# Tuning a minibinder against a DUF4358 domain

The site on this DUF4358 domain-containing protein from Eubacteriales poses a mixed chemical problem. Exposed hydrophobic side chains sit among acids, amides and open backbone, so a binder has to cover greasy patches without burying polar groups unpaired.

Target sequence: MKRWLALCLCALFAFPLWGCTQKESSTDQTPDQLLESMKTAVGEENLPMLEAGDETLLQSFYGLSPDDLTSYAWELAAINVQADEFFVAQVKEGHMDAVRSAIEKRQADLESTWKQYLPEVYDTVKDSRTVEKGDFILYVVSPQADEAVAAFEKAF

Starting 89-residue minibinder: EEIEVLKPPKQLSPGVYKSLTLKIDDNYLDLQIDKDGKIYRLLFYKGKKVKYYKKNEDFDDFDFDDNFDEYIDEIIEIFEDFKEEYENE

The predicted pose of the binder on its target:
Amino acid sequence: MKRWLALCLCALFAFPLWGCTQKESSTDQTPDQLLESMKTAVGEENLPMLEAGDETLLQSFYGLSPDDLTSYAWELAAINVQADEFFVAQVKEGHMDAVRSAIEKRQADLESTWKQYLPEVYDTVKDSRTVEKGDFILYVVSPQADEAVAAFEKAF
Amino acid sequence: EEIEVLKPPKQLSPGVYKSLTLKIDDNYLDLQIDKDGKIYRLLFYKGKKVKYYKKNEDFDDFDFDDNFDEYIDEIIEIFEDFKEEYENE
């Protein structure tokens, strides 16, 4: 009885330690700081001129409200022969499914657009990356998407 | 060597409603129109790098690169026609 209860107590102690090793990913960086780290990792020579999207455009491009997000940083190409886009957001609890669906729709819209407009850019759009860490999500369209993803993940 | 006309879809970039892009080799001139039908920006870029841009409605003051010298009159006519078509939509 006592030894069997001690084994159960040891399992309970292991669960707290196991739970500590399974902590959700976190970062002290803002979406703006993450975006700058990603742009640095991609390299200035590899980036077109970028422009920030704003809250009024979030609905038309992603179908999202600012109320879905704690914070975000969103920049995309100012020239119309490249599809470079960086969207990094900290998502409010319970809203991640909506943000995932918005990114899937954005991706589908971009694939349709660039397949028709400039097929050589379509491959970059098709190979875009979506990555989640904790309550953060990244959507990146770039020929250097892997470098951007590595920089994003490094912050966690 | 001739001007290639690209007609981008609407709203590829924030603040830009419609645009027309002219290409000669790796050199691009992009006329961008806002939602109010005004010239938002003219851009000259080589490859993916913007070399010069200007926010105004006057093409005559734009510093066209030497790659466009022999086409300047044609470029101005194309941009005037594009702007006129938009105003009539």
């Amino acid at each position: 009885m006592k030894r069997w209860l001690a084994l159960c107590l040891c399992a309970l102690f292991a669960f707290p330690l196991w739970g500590c090793t399974q902590k959700e990913s976190s970062t002290d960086q803002t979406p703006d700081q993450l975006l700058e780290s990603m742009k640095t990792a991609v390299g200035e020579e590899n980036l077109p001129m970028l422009e920030a999207g704003d809250e009024t455009l979030l609905q038309s491009f992603y179908g999202l409200s600012p109320d879905d997000l704690t914070s975000y940083a969103w920049e995309l190409a100012a020239i119309n022969v490249q599809a470079d886009e960086f969207f990094v957001a900290q998502v409010k609890e319970g809203h991640m499914d909506a943000v995932r669906s918005a990114i899937e729709k954005r991706q589908a819209d971009l694939e349709s657009t660039w397949k028709q407009y400039l097929p050589e850019v379509y491959d970059t759009v098709k190979d875009s990356r979506t990555v989640e860490k904790g309550d953060f999500i990244l959507y990146v369209v770039s020929p250097q998407a892997d470098e951007a993803v590595a920089a994003f993940e490094k912050a966690f | 060597e001739e001007i290639e006309v690209l007609k981008p879809p609407k709203q590829l970039s924030p603040g830009v409603y419609k645009s027309l892009t002219l290409k000669i080799d790796d050199n691009y001139l992009d006329l961008q129109i806002d939602k109010d039908g005004k010239i938002y920006r003219l851009l000259f870029y080589k490859g993916k790098k913007v070399k010069y841009y200007k926010k105004n409605e006057d093409f005559d003051d734009f510093d066209f690169d030497d790659n466009f010298d022999e086409y300047i009159d044609e470029i101005i006519e194309i941009f005037e026609d594009f702007k006129e078509e938009y105003e009539n939509e």

All structures and binding outcomes here come from computation, not measurement. Substitutions are always in the binder, and each variant is compared with the current lead, initially the starting design.

## R41F/K49R

Binder Arg41, on strand 4, forms a salt bridge with target Glu51. Lys49, on strand 5, hydrogen-bonds to the target backbone at Glu44 and Leu47. Binding-wise, this variant is predicted to be badly impaired. The pose shifts and neither new residue finds a steady partner. Phenylalanine cannot pair with a carboxylate, though either substitution could be responsible.

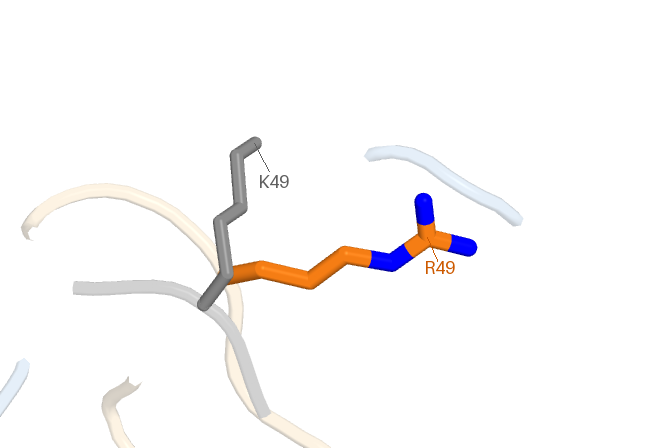
K49R, with the old binder overlaid on the new pose: old side chain gray, new orange, and no target residue (otherwise blue) near enough to draw. Each close-up shows one of several predicted models, with close polar atoms joined by dashes; only those that persist from model to model count as bonds in the text.

## D30W/Y40R

Asp30, on binder strand 3, hydrogen-bonds to target Asn80, while binder Tyr40 grazes target Glu51. Under D30W/Y40R, the modelled interface becomes much weaker. Trp30 rests on the target's Ala78, Ile79 and Asn80 without that hydrogen bond, and Arg40 finds no stable contact. The bulky indole may disturb the fit, since the binder loop around residues 8–14 also loses contacts.

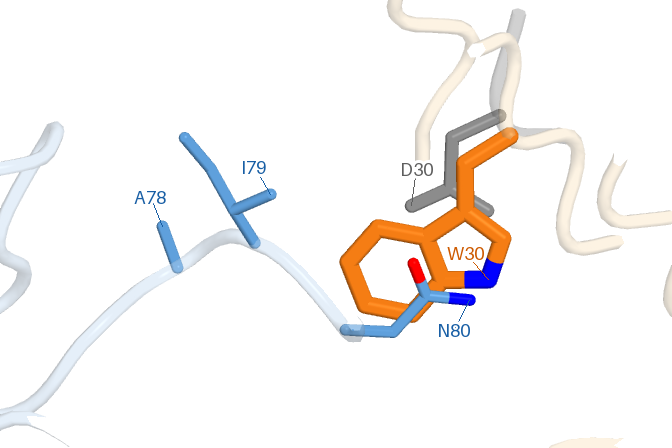
D30W beside target Ala78, Ile79 and Asn80.

## P8V/R41Y

Binder Pro8 lies in that loop against target Asn80 and Tyr117, and Arg41 pairs with target Glu51. This combination makes for a worse predicted binder. Val8 loses the target's Tyr117, while Tyr41 hydrogen-bonds to its Glu51. A neutral hydroxyl is probably only a partial substitute for a positive charge.

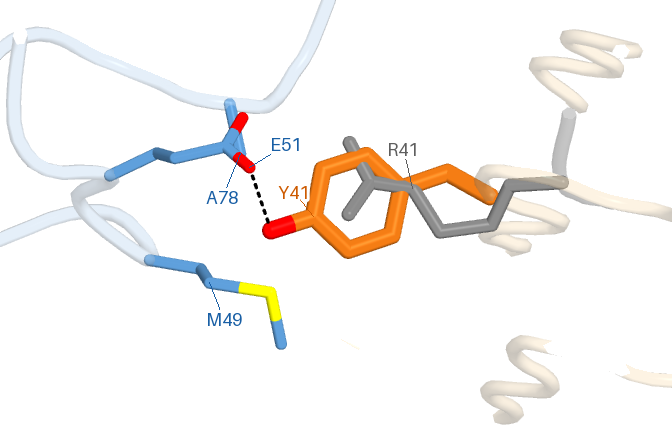
R41Y with target Met49, Glu51 and Ala78.

## T21N/R41V

Thr21, on binder strand 2, hydrogen-bonds to target Asn80, and Arg41 supplies the salt bridge. The variant shows far poorer computed binding. No reliable pose emerges, so any explanation is tentative, but valine has neither the reach nor the charge to engage target Glu51.

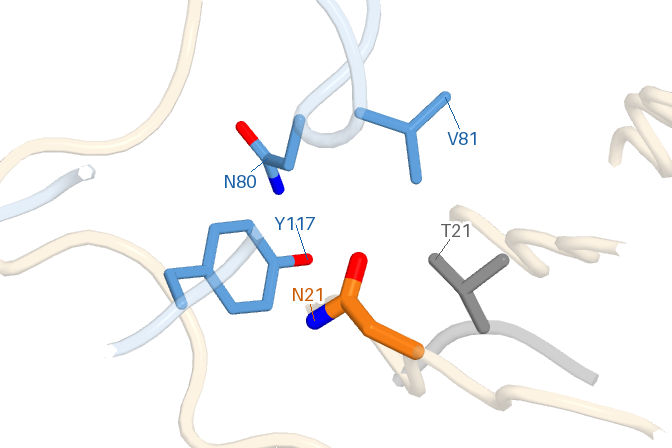
T21N near target Asn80, Val81 and Tyr117.

## P8A/Y28F/K49G/V50A

Binder Pro8 touches target Asn80 and Tyr117, Tyr28 covers target Val81, Lys49 bonds to target backbone, and Val50 meets target Met49. Once these are trimmed, the binder is expected to grip more loosely than the current lead. Phe28 and Ala50 keep their partners, but Ala8 and Gly49 hardly reach the target. Lost proline packing and lysine hydrogen bonds are plausible causes.

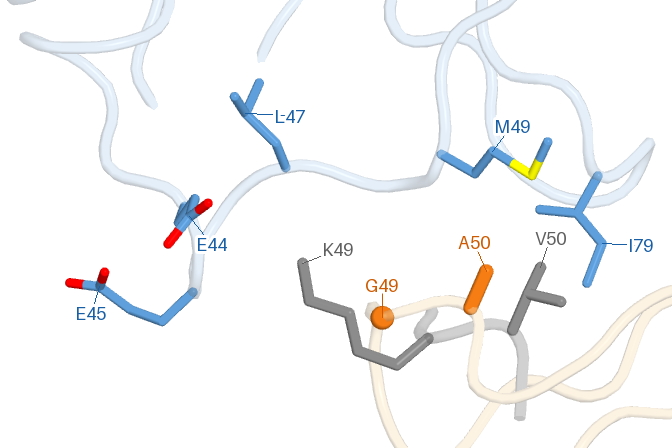
K49G/V50A with target Glu44, Glu45, Leu47, Met49 and Ile79.

## K7L/Y28R/L43V/G47Q

Binder Tyr28 lies against target Val81, whereas Lys7, Leu43 and Gly47 only skim the target. Predicted binding is severely impaired, and the complex cannot be placed with confidence. Arginine may be a poor cover for a hydrophobic valine, but its effect is not isolated.

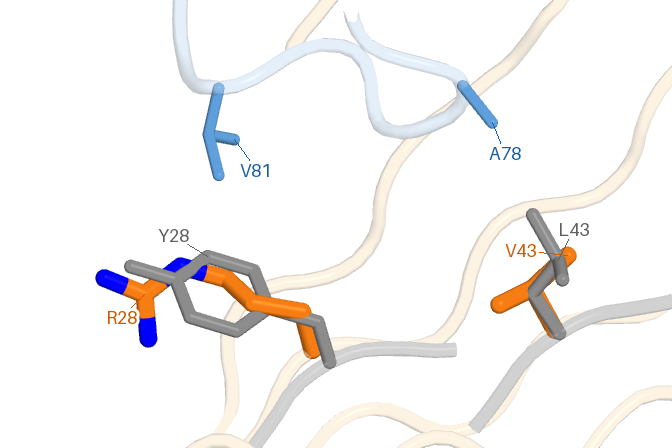
Y28R/L43V overlaid on the earlier pose, with target Ala78 and Val81.

## D30N/Y45V

Binder Asp30 bonds to target Asn80, and Tyr45, on strand 4, spans target Ile79 and Val81. With this pair, the computed interface becomes much weaker. Asn30 retains a hydrogen bond, while Val45 reaches only the target's Ile79. Losing the broad ring may matter, as may losing the aspartate's charge, but such modest contact changes hardly explain so large a drop.

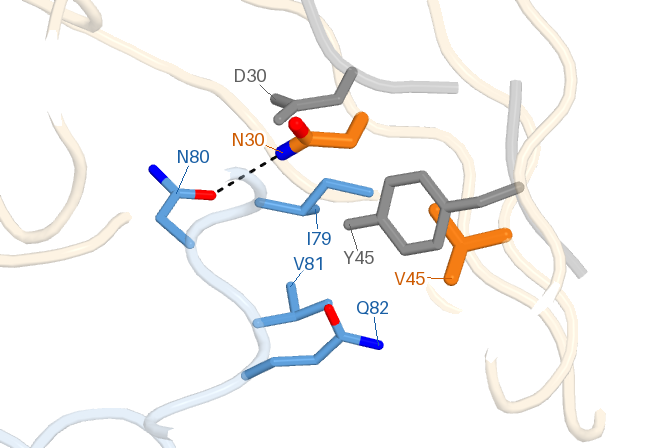
D30N/Y45V against target Ile79, Asn80, Val81 and Gln82.

## L12S/L43I/G47E

Binder Leu12 nestles against target Asn80, Trp114 and Tyr117, while Leu43 and Gly47 are marginal contacts. These substitutions make for a far worse binder in the model. The pose moves, putting Ser12 by target Phe61 and Leu76 and Ile43 on target Ile79, with Glu47 unpartnered. Serine is probably too small and polar to anchor the loop between aromatic rings.

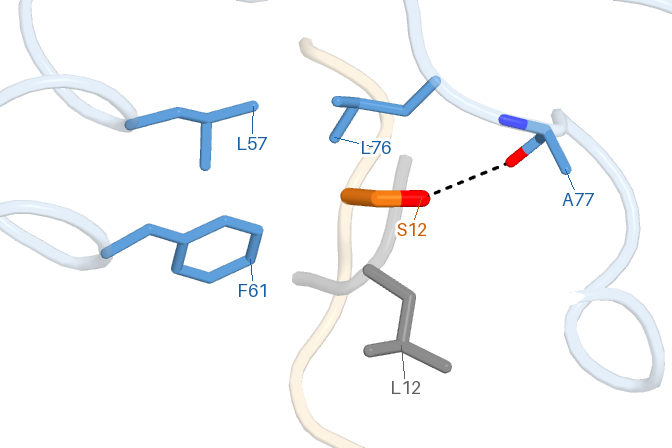
L12S with the old binder overlaid on the new pose, near target Leu57, Phe61, Leu76 and Ala77.

## P8N/Y45E

Binder Pro8 contacts target Asn80 and Tyr117, and Tyr45 covers target Ile79 and Val81. The variant shows poorer predicted binding. Asn8 only brushes the target's Tyr117, and Glu45 hydrogen-bonds to its Gln82 instead of covering the hydrophobic pair. That bond apparently does not repay the lost packing.

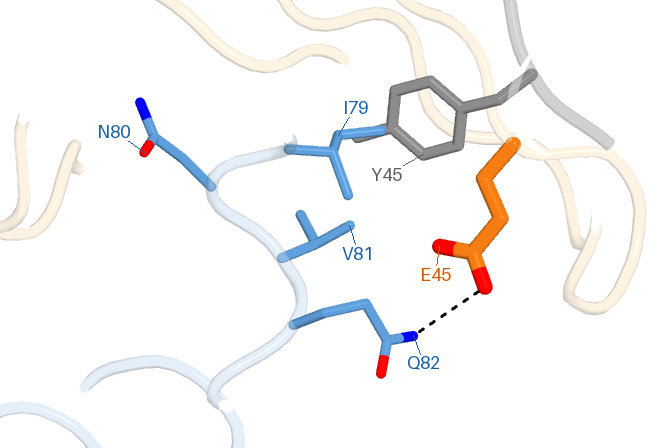
Y45E with target Ile79, Asn80, Val81 and Gln82.

## Q11F/G47N/V50K/Y53D

Val50 and Tyr53, on binder strand 5, both contact target Met49, while Gln11 and Gly47 sit at the fringe. After these substitutions, the expected grip is much looser than the current lead's. Asp53 still meets the methionine, but Lys50 mostly leaves it, and Phe11 and Asn47 add little. Charged groups are likely poor company for that nonpolar side chain.

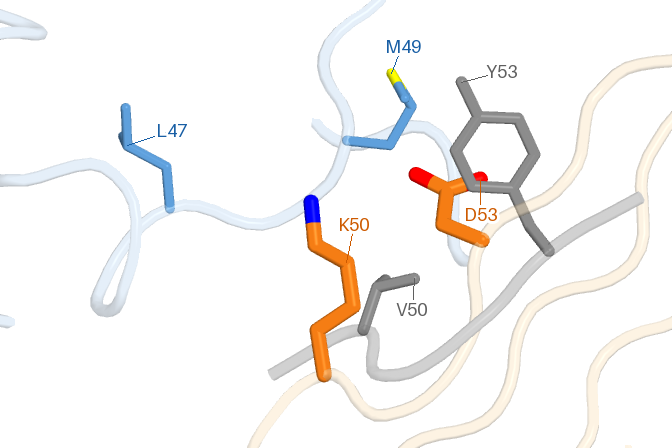
V50K/Y53D with the old binder overlaid on the new pose, beside target Leu47 and Met49.

## P9Y/Q11W/P14W

In the binder loop, Pro9 meets target Thr113 and Tyr117, Gln11 grazes target Phe61, and Pro14 sits on target Gly53, Leu57 and Leu76. Binding is predicted to be impaired. Trp11 settles on the target's Phe61 and Trp14 on its Glu51 and Ala52, but Tyr9 makes little contact and binder Pro8 and Leu12 lose packing. The large rings may displace the loop.

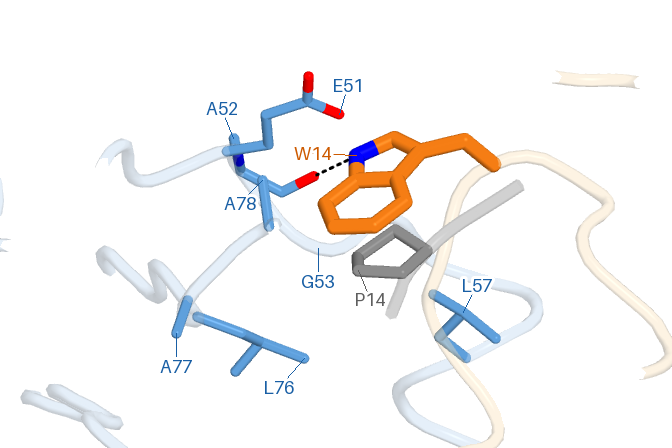
P14W among target Glu51, Ala52, Gly53, Leu57 and Leu76.

## K7I/P9S/D30Y/R41E

Binder Lys7 skims target Tyr117, Pro9 lies against it, Asp30 bonds to target Asn80, and Arg41 pairs with target Glu51. The modelled interface becomes far weaker, with no trustworthy pose. Glu41 would put like charges face to face, one likely problem among several.

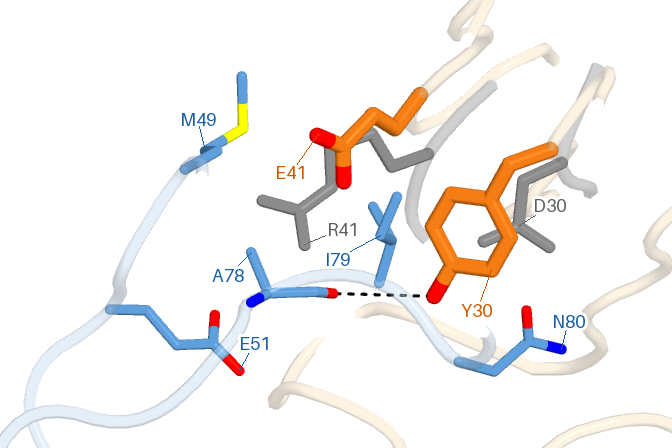
D30Y/R41E near target Glu51, Ala78, Ile79 and Asn80.

## L6Q/S13N/P14T

Leu6, on binder strand 1, lightly touches target Val81 and Tyr117. Ser13 bonds to the backbone of target Ala77, and Pro14 sits on target Gly53, Leu57 and Leu76. This set makes for a better predicted binder and becomes the current lead.

Gln6 now lies against target Tyr117 and hydrogen-bonds to it, while Thr14 keeps contact with target Leu57. Asn13 makes only glancing contacts, and binder Asp30 gives up its bond to the side chain of target Asn80. The glutamine is the most visible gain, but no variant tests it alone.

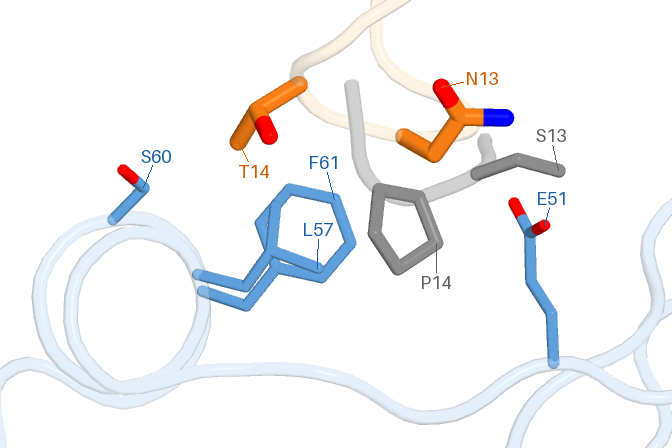
S13N/P14T with the old binder overlaid on the new pose, near target Glu51, Leu57, Ser60 and Phe61.

## G15K/I24K/N27Y/K83F

None of binder Gly15, Ile24, Asn27 or Lys83 touches the target consistently. The variant shows better computed binding and takes over as the current lead. Lys15 just reaches target Asp54, and the other new residues make no steady contact. Elsewhere, binder Asn13 meets target Leu76 and Tyr40 hydrogen-bonds to target Glu51. Charge complementarity may help, but the contacts leave the gain largely unexplained.

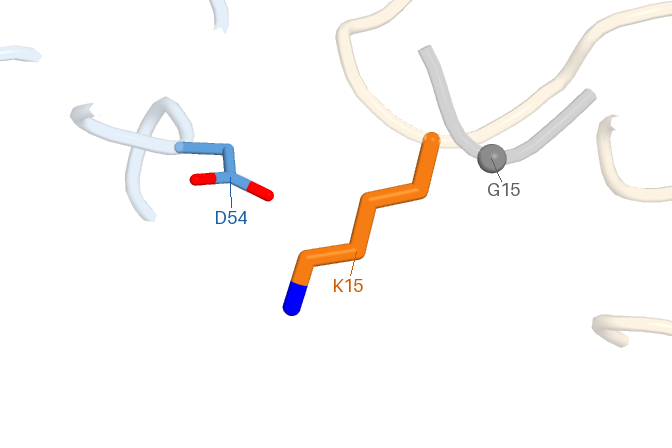
G15K beside target Asp54.

## P8A/Q11K/Y40V/Y45D

Binder Pro8 rests on target Asn80 and Tyr117, Gln11 grazes target Phe61, Tyr40 bonds to target Glu51, and Tyr45 covers target Ile79 and Val81. With these replaced, the binder is expected to hold far more loosely than the current lead. The pose is unresolved, but stripping rings from several contact points plausibly removes too much packing.

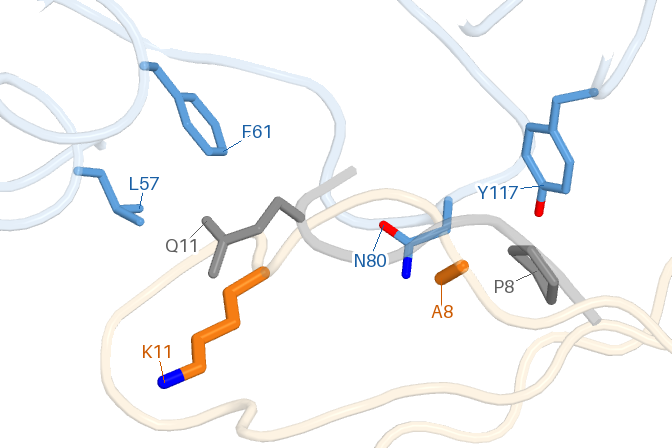
P8A/Q11K near target Leu57, Phe61, Asn80 and Tyr117.

## Y28R/Y40V/Y45M

Binder Tyr28 and Tyr45 share target Val81, and Tyr40 bonds to target Glu51. Binding is predicted to be heavily impaired, again without a dependable pose. Flexible side chains may cover the valine less well than flat rings do, and Val40 cannot supply a side-chain hydrogen bond.

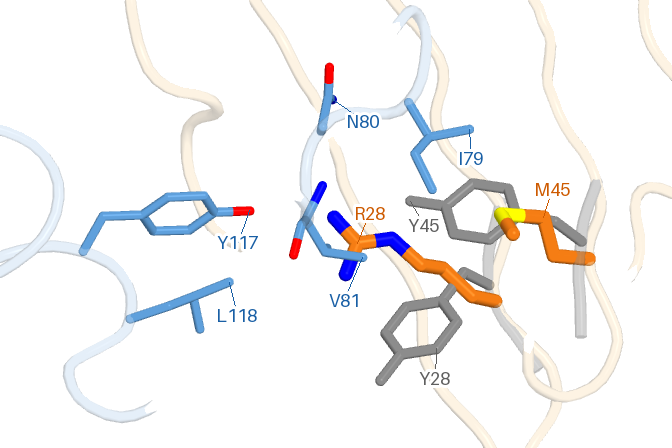
Y28R/Y45M overlaid on the earlier pose, with target Ile79, Asn80, Val81 and Tyr117.

## Q11F/S19V/D30H

Binder Gln11 skims target Phe61. Ser19, on strand 2, hydrogen-bonds to target Asn80, and Asp30 now bonds to that residue's backbone. The computed interface becomes much weaker, and no convincing pose is found. Losing a hydroxyl and a carboxylate may leave the asparagine poorly paired.

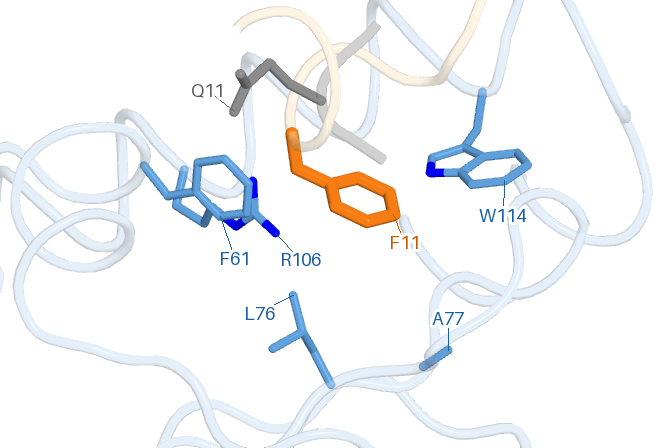
Q11F with target Phe61, Leu76, Ala77, Arg106 and Trp114.

## K15Y/Y53L

Binder Lys15 just reaches target Asp54, and Tyr53 contacts target Met49. This pair makes for a better predicted binder and is kept.

Tyr15 hydrogen-bonds to target Asp54 and lies against target Leu57, while Leu53 preserves the methionine contact. Binder Asn13 and Thr14 gain hydrogen bonds to target Ala78 and Glu51, respectively, although Tyr40 loses its bond to that glutamate. Tyrosine probably suits an acid beside a leucine because it offers both a hydroxyl and a ring, but Leu53 may contribute too.

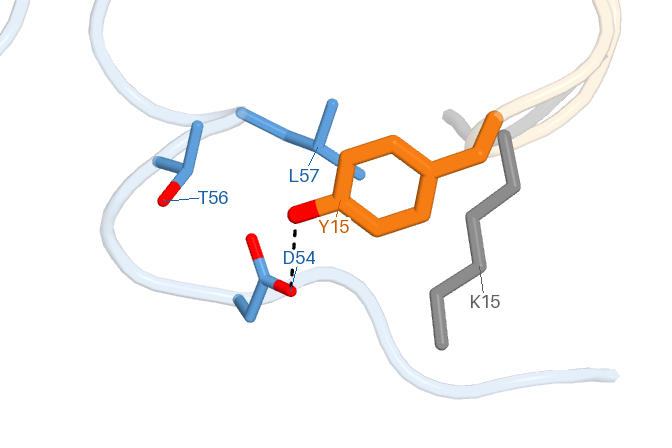
K15Y with target Asp54, Thr56 and Leu57.

## What this target wants

The best design carries L6Q/S13N/P14T/G15Y/I24K/N27Y/Y53L/K83F. It is predicted to bind far better than the starting design, with a confidently modelled interface.

Its sequence: EEIEVQKPPKQLNTYVYKSLTLKKDDYYLDLQIDKDGKIYRLLFYKGKKVKYLKKNEDFDDFDFDDNFDEYIDEIIEIFEDFFEEYENE

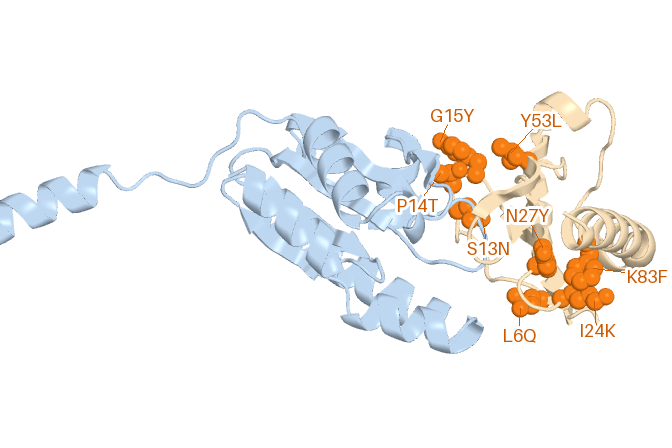
The final complex, with the target pale blue, the binder pale orange and side chains that differ from the start as orange spheres.

Since substitutions always came in groups, these preferences are inferences. The predictions favor small polar partners for target Asn80 and the neighboring backbone, supplied by binder Ser19, Thr21, Asp30 and Gln32. They also favor a long, positive side chain at binder position 41 for target Glu51, and Lys49 for the target backbone at Glu44 and Leu47.

Nonpolar packing carries much of the rest. Binder Pro8, Pro9 and Leu12 fit around target Tyr117, with the leucine also reaching target Trp114. Binder Tyr28 and Tyr45 cover the target's Ile79/Val81 patch, and hydrophobic residues at binder positions 50 and 53 suit target Met49.

The predicted gains accompany changes toward the edges, where binder Gln6, Thr14 and Tyr15 combine packing with hydrogen bonds. The predictions argue against crowding target Asn80, removing the salt bridge, shrinking the hydrophobic anchors or placing charges on the greasy patches.